# Reviewing a minibinder interface with FabG

The target was bacterial 3-oxoacyl-[acyl-carrier-protein] reductase, FabG.

Target sequence: MSDEQFQAMLDIHTVVPFRIIRAAAPYMRDAAKQELAEDKEVFRKIVNVSSTSGMMGNAGQANYSAAKLGVVGLTKTLAKEWGQFKINVNAVAFGFVETRLTAAKEQGEKLEIEGKEIELGIPEQMRQMARMLIPLGRPATPEEAAGVIFFLCSPWSNYVHGQVINCTGGMFGGMYF

Starting binder sequence: MSEREERLREAILELVEDAVEGEGELEEISLVIRFGNGVFAFFDEDGDLESLLVSDDVDEELRRAVEEVFRERR

Here is the predicted structure of the unmutated complex.
Amino acid sequence: MSDEQFQAMLDIHTVVPFRIIRAAAPYMRDAAKQELAEDKEVFRKIVNVSSTSGMMGNAGQANYSAAKLGVVGLTKTLAKEWGQFKINVNAVAFGFVETRLTAAKEQGEKLEIEGKEIELGIPEQMRQMARMLIPLGRPATPEEAAGVIFFLCSPWSNYVHGQVINCTGGMFGGMYF
Amino acid sequence: MSEREERLREAILELVEDAVEGEGELEEISLVIRFGNGVFAFFDEDGDLESLLVSDDVDEELRRAVEEVFRERR
């Protein structure tokens, strides 16, 4: 892994999210200052997406893991600084989420074309591993994953602040960040 | 659930589905910001402008400021 490969991953997964947040900051904070002067409490939301690889480490992913963990520090720091403006800053660390390719294509469509047994593909091996590793017994659906992001963008999460939420089906339960 | 909350939920679901339907993973959504009715999300690609999705409800000055982040990378 070259210095350039390592730096590029940090740039994309950590620095660009920081630059986007910095560009948005005047618009979020100026509106909040006016609202607070009028004794109004209006919440705004920033959700960073981290990874279980960043939280736990993963062999062969030194650059990705470092970059994804970087947003955790950013999340906690910005939450301390921007709570006064009612800007919630949180992160989500997702585990396995089912893709449409793995869910739909190998189960139904292959059985009609061939009358013969077909060896289990890589997606079926991943499903068996997920049943073994995930306490909820399966990967999350895209709708379940979107639900966590939606919750963190909604008024229902106004008192959730500076947190890293594990969305893993219990796979790494008890981990604090 | 209000109509505003339902539109937000649907917008976020579309973002997540786009992330997992291609060859991407959900972790390729690096950031989601909600400001008023608007949402924008950054996908962790090679830092081009197409890595940014911005809803129509986002203030135009904010939209331009965020898009400028991508132009400065080039």
């Amino acid at each position: 892994m070259s210095d350039e490969q390592f730096q590029a991953m940090l740039d994309i997964h950590t620095v660009v999210p920081f630059r986007i947040i910095r560009a948005a900051a005047p618009y979020m904070r100026d509106a909040a200052k006016q609202e607070l002067a009028e004794d109004k409490e209006v919440f705004r939301k920033i959700v960073n997406v981290s990874s279980t690889s960043g939280m736990m480490g993963n062999a062969g992913q030194a650059n990705y893991s470092a970059a994804k963990l970087g947003v955790v520090g950013l999340t906690k720091t910005l939450a301390k600084e921007w709570g006064q403006f009612k800007i919630n800053v949180n992160a989500v660390a997702f585990g396995f989420v089912e893709t449409r390719l793995t869910a739909a294509k190998e189960q139904g469509e292959k059985l009609e074309i061939e009358g013969k047994e077909i060896e289990l593909g890589i997606p079926e091996q991943m499903r068996q591993m997920a049943r073994m590793l995930i306490p909820l017994g399966r990967p999350a659906t895209p709708e379940e994953a979107a639900g966590v992001i939606f919750f963190l963008c909604s008024p229902w999460s106004n008192y959730v602040h500076g947190q890293v939420i594990n969305c893993t089906g219990g796979m790494f339960g008890g981990m604090y960040f | 659930m209000s109509e505003r909350e339902e539109r937000l939920r649907e917008a976020i679901l579309e973002l997540v589905e786009d992330a997992v339907e291609g060859e991407g993973e959900l972790e390729e959504i690096s950031l989601v910001i909600r400001f008023g009715n608007g949402v924008f999300a950054f996908f962790d690609e090679d830092g081009d402008l197409e890595s940014l999705l911005v809803s129509d409800d986002v203030d135009e000055e904010l939209r331009r400021a965020v898009e400028e982040v991508f132009r400065e990378r080039r």

All structures were computed, so every effect on binding is a prediction rather than a measurement.

## The first helix, second strand and their neighbours

The first variant combined E21Q and D44Q. Binder E21 had formed a salt bridge with target R100, while binder D44 had hydrogen-bonded to target H13 and paired with target K68. With both swapped in, the binder was predicted to bind much like the parent sequence, which was kept. Q21 still hydrogen-bonded to target R100, and Q44 rested against target I12, suggesting that neither salt bridge was essential.

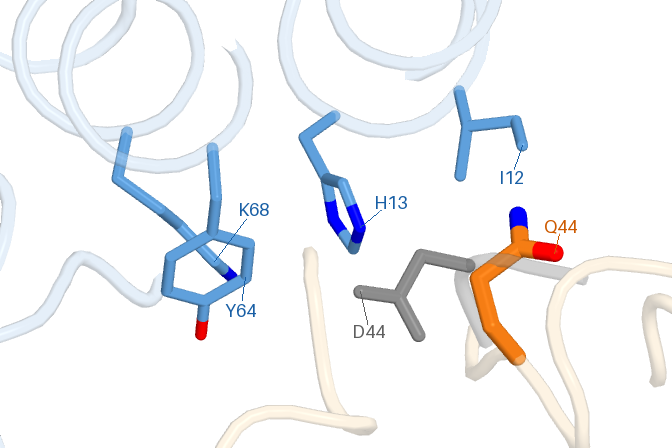
D44Q is shown with the old side chain in gray, the new one in orange, and target I12, H13, Y64 and K68 in blue. In every panel, a dashed line is a polar contact in that particular model; the text counts only contacts that most of the models share.

Next came I29Y, F42E and E61F. Binder I29 had touched target V49, binder F42 had covered target V16, P17 and I20, and binder E61 had met target Y27 through packing and a backbone hydrogen bond. Per the model, the trio probably impaired recognition severely, and it was dropped. No reliable pose emerged. A carboxylate facing the nonpolar patch under F42 was a plausible cause, though either new aromatic ring could have contributed.

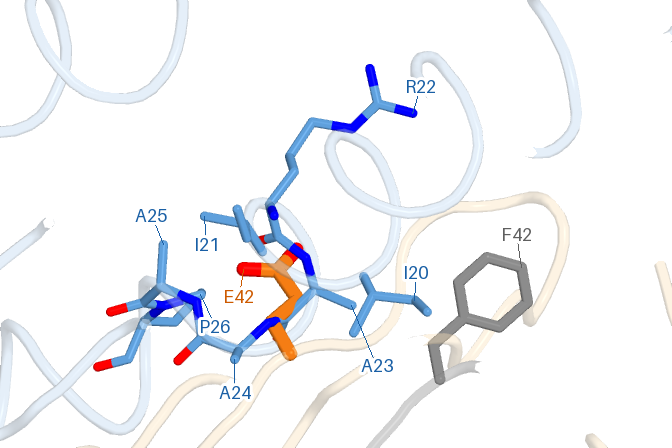
F42E is laid onto the parent's pose beside target I20, I21, A23 and A24.

V20A and L62K replaced a binder valine lying against target T99 and P142 and a leucine lying against target A24 and Y27. The modelled complex was likely no different in strength, so the parent sequence stayed. The pose shifted: A20 kept only target T99, and K62 had no stable partner. New packing elsewhere, including binder F35 against target A24, may have offset the losses.

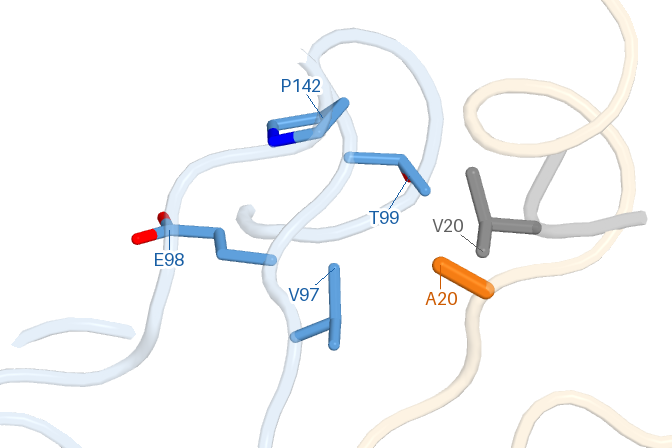
V20A appears with target V97, E98, T99 and P142.

## The first strand and the loop leading into it

Another variant carried E27R, L31D and F35L. Binder E27 had touched target S51 and made a backbone hydrogen bond to target K68. Binder L31 had nestled among target P17, I20 and I21, and binder F35 against target Y27, M28 and R44. The bottom line was poorer predicted binding, and the set was discarded. The binder could not be placed with confidence. Burying aspartate in the leucine's hydrophobic site seemed costly, but its effect was not separated from the other two.

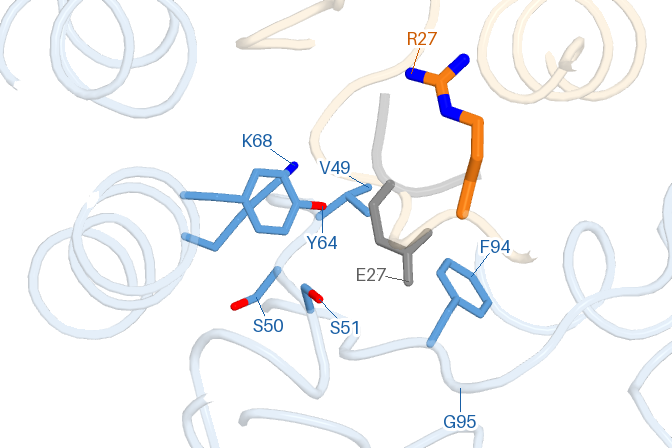
E27R is overlaid on the parent's pose near target S51, Y64 and K68.

E5D, E27D and I33V each shortened a binder side chain by one carbon. E5 had grazed target F150 and P155, E27 had contacted target S51 and K68, and I33 had lain against target M28 and I46. The predicted interface was about as good as that of the parent sequence, which remained in place. D27 hydrogen-bonded to target S51 and Y64, V33 kept both hydrophobic partners, and D5 still grazed target F150. These conservative replacements apparently preserved the fit, although the added hydrogen bonds brought no net gain.

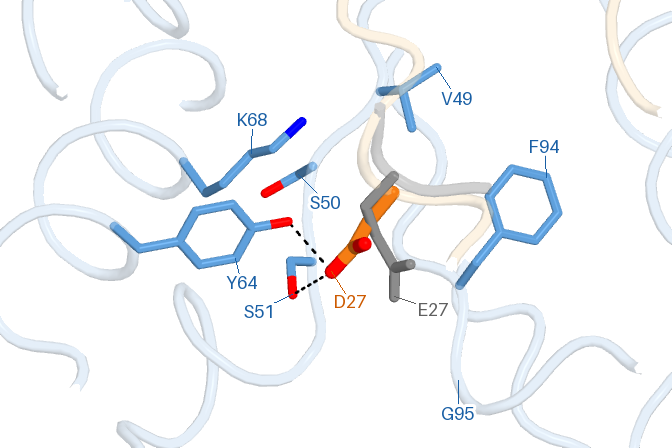
E27D is shown among target S51, Y64, K68 and F94.

L8P and V32T altered the binder's first helix and first strand. L8 had leaned on target F150, while V32 had paired its backbone with target V47 and touched target I149. With these swapped in, the design ended up a weaker binder in the prediction and was set aside. Its pose was uncertain. Proline may have disrupted the helix, and threonine put a hydroxyl in a nonpolar site; either could account for the loss.

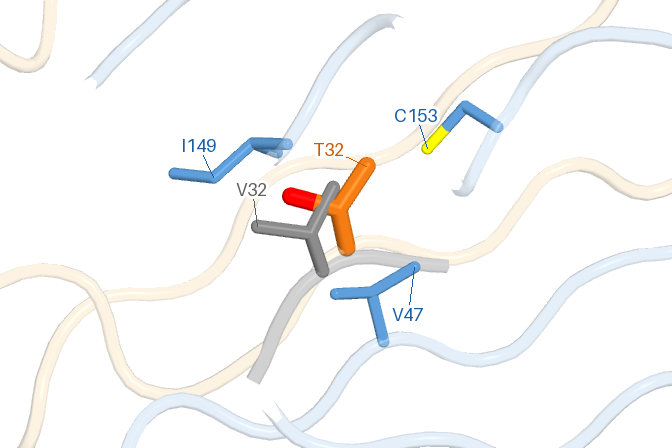
V32T is drawn beside target V47, I149 and C153.

S30P, L31D and V32A changed three consecutive binder residues. S30 and V32 had made backbone hydrogen bonds with target V49 and V47, flanking L31 in its site at target P17, I20 and I21. According to the model, recognition probably suffered, and the parent sequence was retained. There was no dependable pose to inspect. Proline lacks the amide hydrogen used in strand pairing, and the other replacements reduced hydrophobic surface, so all three were suspects.

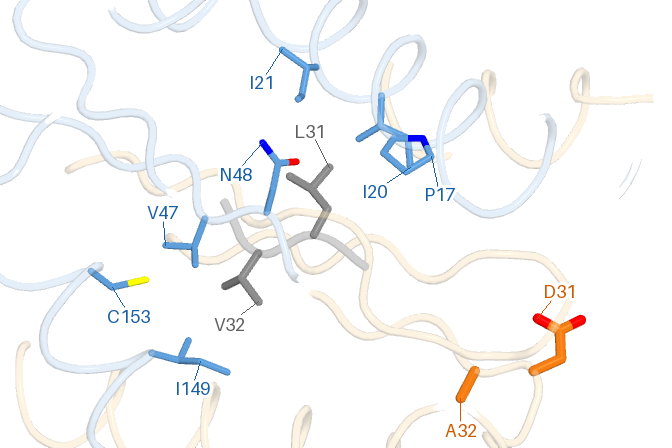
L31D and V32A are laid onto the parent's pose with target P17, I20, I21, V47 and I149.

V20L, L26P and I33R followed. Binder V20 had contacted target T99 and P142, binder L26 target F94 and V97, and binder I33 target M28 and I46. The computed complex was likely far looser than with the parent sequence, and the variant was rejected. It settled into no convincing pose. A long, charged arginine in a site that had accepted valine was a reasonable explanation, though the larger leucine or a stiffened loop could also have mattered.

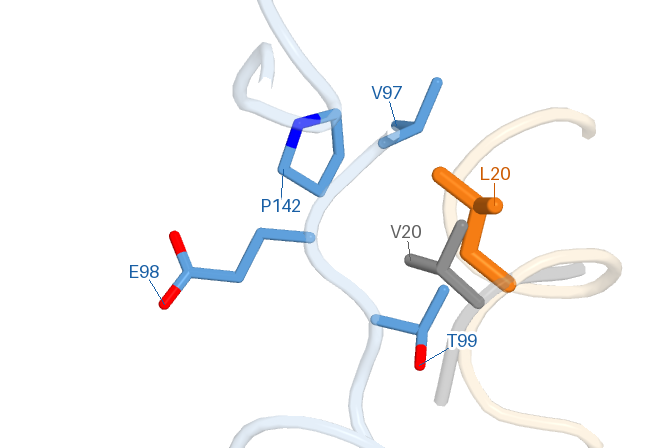
V20L appears alongside target V97, E98, T99 and P142.

L26Q and F42V made one binder side chain polar and another smaller. L26 had rested on target F94 and V97, and F42 on target V16, P17 and I20. On balance, predicted binding was unaffected, and neither replacement was adopted. Both positions lost their steady contacts as the pose shifted, while binder E28 gained a salt bridge with target K68. Both original side chains thus seemed dispensable, so loss of the ring alone probably did not explain the earlier F42E variant.

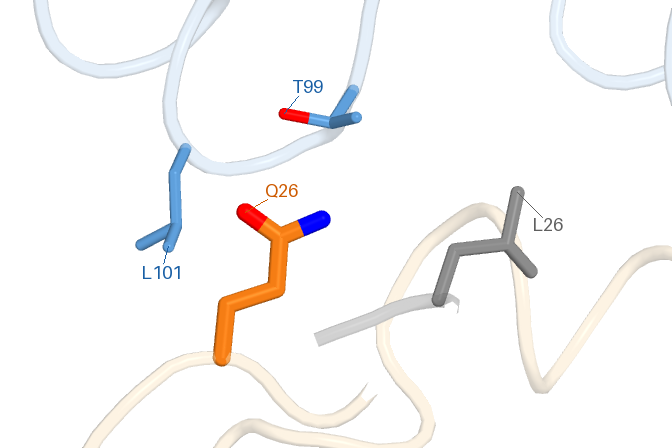
L26Q is shown near target T99 and L101, with the parent binder laid onto the new pose.

## The second helix and the loop near target Y64

D44T, A65L and V69E were tried together. Binder D44 had engaged target H13 and K68, binder A65 had touched target Y27, and binder V69 had lain against target R19 and I20, with a backbone hydrogen bond to the arginine. The predicted interface was likely better, and this variant became the parent sequence. E69 lay against target A23 and Y27 and hydrogen-bonded to the tyrosine, L65 stayed on that same ring, and T44 had no lasting contact. Glutamate suits a tyrosine hydroxyl as an acceptor, which may have helped, but no replacement could be credited alone.

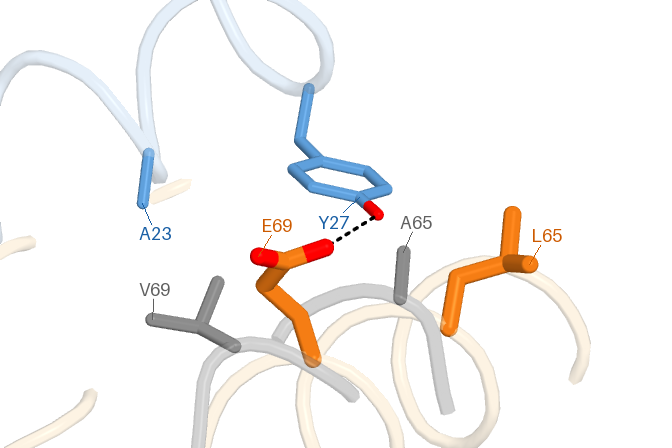
V69E and A65L are shown with target A23 and Y27, with the earlier binder laid onto the new pose.

E25S and E27D changed the binder loop. E25 had only brushed target S53 and G95 to V97, and E27 by now had no steady partner. Swapping them in gave a stronger predicted binder, and both were carried forward. D27 packed against target Y64 and hydrogen-bonded to it, while S25 made no stable contact. Because E27D had earlier belonged to a neutral variant, any benefit from it probably depended on context, and removing the charge at binder position 25 may also have counted.

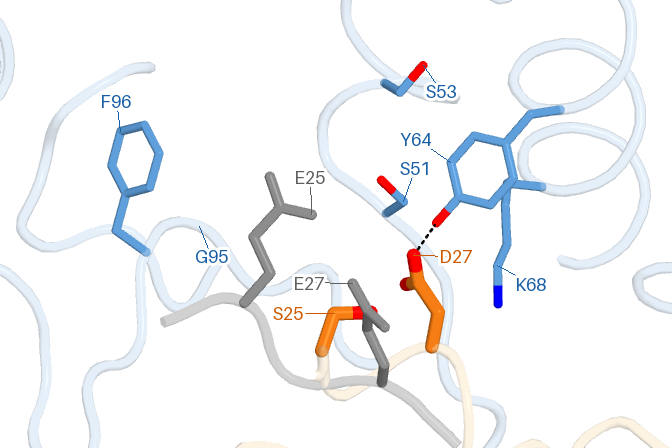
E27D and E25S appear with target S51, S53, Y64, K68 and F96.

The next variant combined F35Y, G36K and F70G. Binder F35 had packed against target A24, Y27 and M28 and made a backbone hydrogen bond to target R44, which binder G36 only skimmed. Binder F70 had covered target I20, A23 and A24. Per the model, recognition was probably greatly impaired, and the set was dropped. Y35 kept only target Y27 and M28, K36 still just skimmed the arginine, and G70 lost contact. Glycine removed a large hydrophobic surface and may have loosened the helix, although the losses at position 35 could have shared the blame.

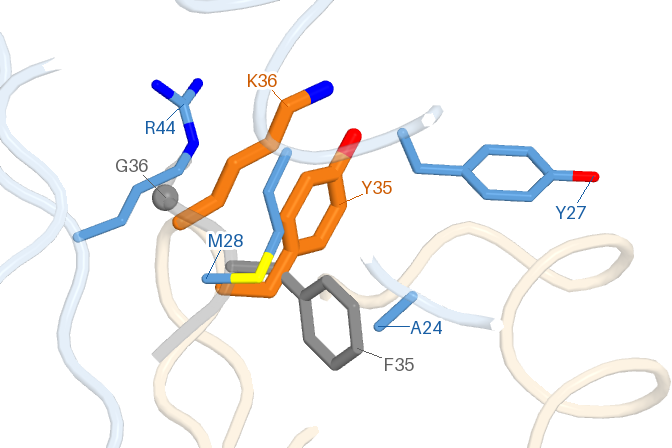
F35Y and G36K are drawn with target A24, Y27, M28 and R44.

G22Q came with L65A, a return to the starting alanine. Binder G22 had made no steady contact, and binder L65 had touched target Y27. The modelled complex was likely tighter, and the variant became the parent sequence. Q22 had no stable partner either and A65 still met the tyrosine, so the contacts did not explain the gain. Replacing glycine might have steadied the first helix.

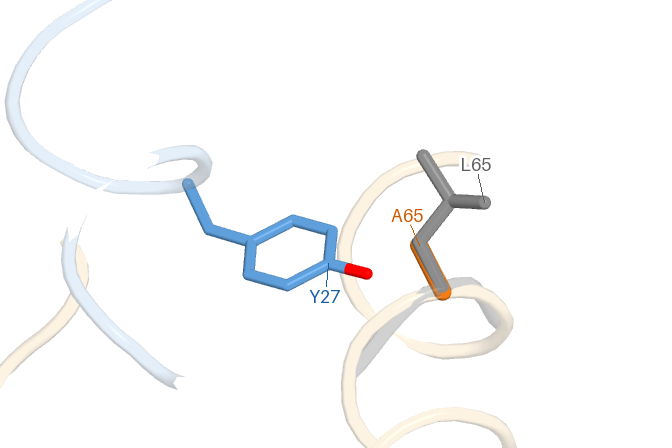
L65A is shown beside target Y27.

## The binder's sheet and the edge near target R100

E21F and F43W introduced bulky aromatics. Binder E21 had by then only grazed target T99 and R100, while binder F43 had rested on target I20. The upshot was poorer predicted binding, and the parent sequence stood. F21 lay against target R100, but W43 made no steady contact. Tryptophan may have fitted poorly beside the target helix, though the pair was not separated.

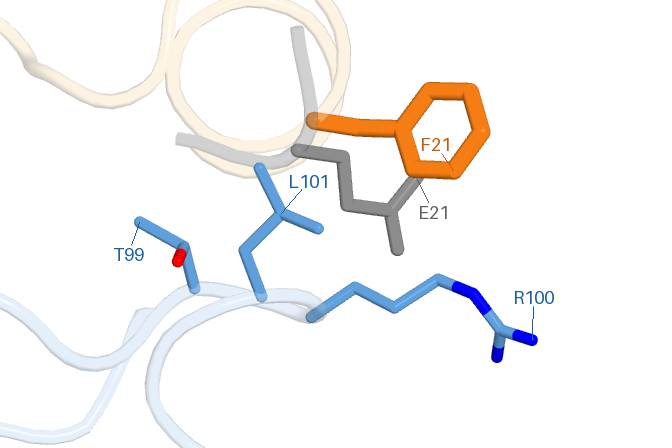
E21F appears with target T99, R100 and L101.

V32N was paired with E45Q. Binder V32 had shared backbone hydrogen bonding with target V47 and touched target C153, and binder E45 had contacted target I12. The predicted interface was likely far worse than that of the parent sequence, and neither replacement was kept. The pose shifted, leaving N32 against target I20 and Q45 without a steady partner. Binder S30 lost its pairing with target V49, and binder L31 left target I20 and I21. A polar amide in the valine's site probably unsettled the strand, although E45Q could not be ruled out.

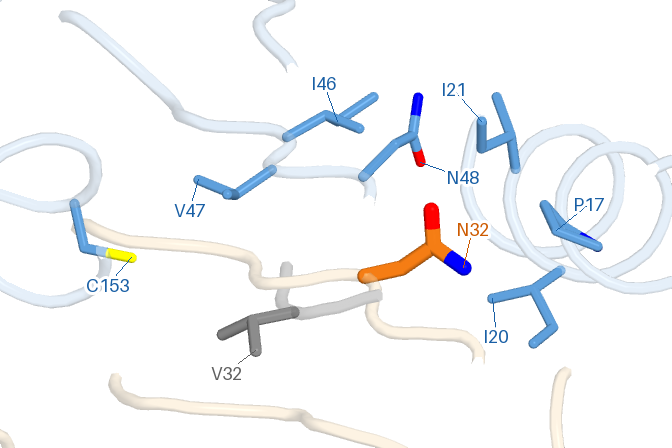
V32N is shown with target I20, I21, V47 and C153.

## The interface as a whole

The best design carried G22Q, E25S, E27D, D44T and V69E, and was predicted to bind far better than the starting sequence.

Final binder sequence: MSEREERLREAILELVEDAVEQEGSLDEISLVIRFGNGVFAFFTEDGDLESLLVSDDVDEELRRAVEEEFRERR

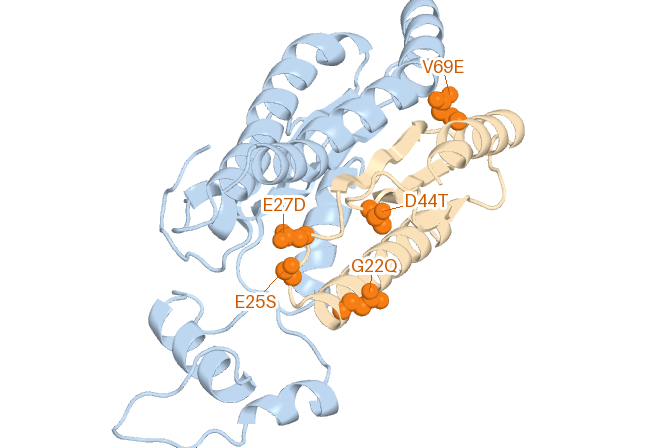
The whole final complex is shown with the target in pale blue, the binder in pale orange, and side chains that differ from the start as orange spheres.

The predictions favored a binder strand whose positions 30, 32 and 34 paired with the backbone of target V49, V47 and K45. Its hydrophobic side chains were leucine at 31 against target I20 and I21, valine at 32 against target C153, isoleucine or valine at 33 against target M28, and phenylalanine at 35 against target A24, Y27 and M28. Binder F43 and F70 added aromatic cover around target I20. Binder L8, I12, L13 and V16 formed a nonpolar face against target P142 to F150, though that face was little tested.

At the edges, the favored design placed hydrogen-bond acceptors by two tyrosines, binder D27 at target Y64 and binder E69 at target Y27, and alanine sufficed at binder position 65. The starting salt bridges from binder positions 21 and 44 appeared optional.

The predictions disfavored variants with charge at binder positions 31, 33 or 42, a polar or smaller residue at 32, proline at 8, 26 or 30, tryptophan at 43, or glycine at 70. Each came with other replacements, so these cautions remain inferences. Together they pointed toward keeping the paired strand and its hydrophobic surroundings intact while varying the polar edges.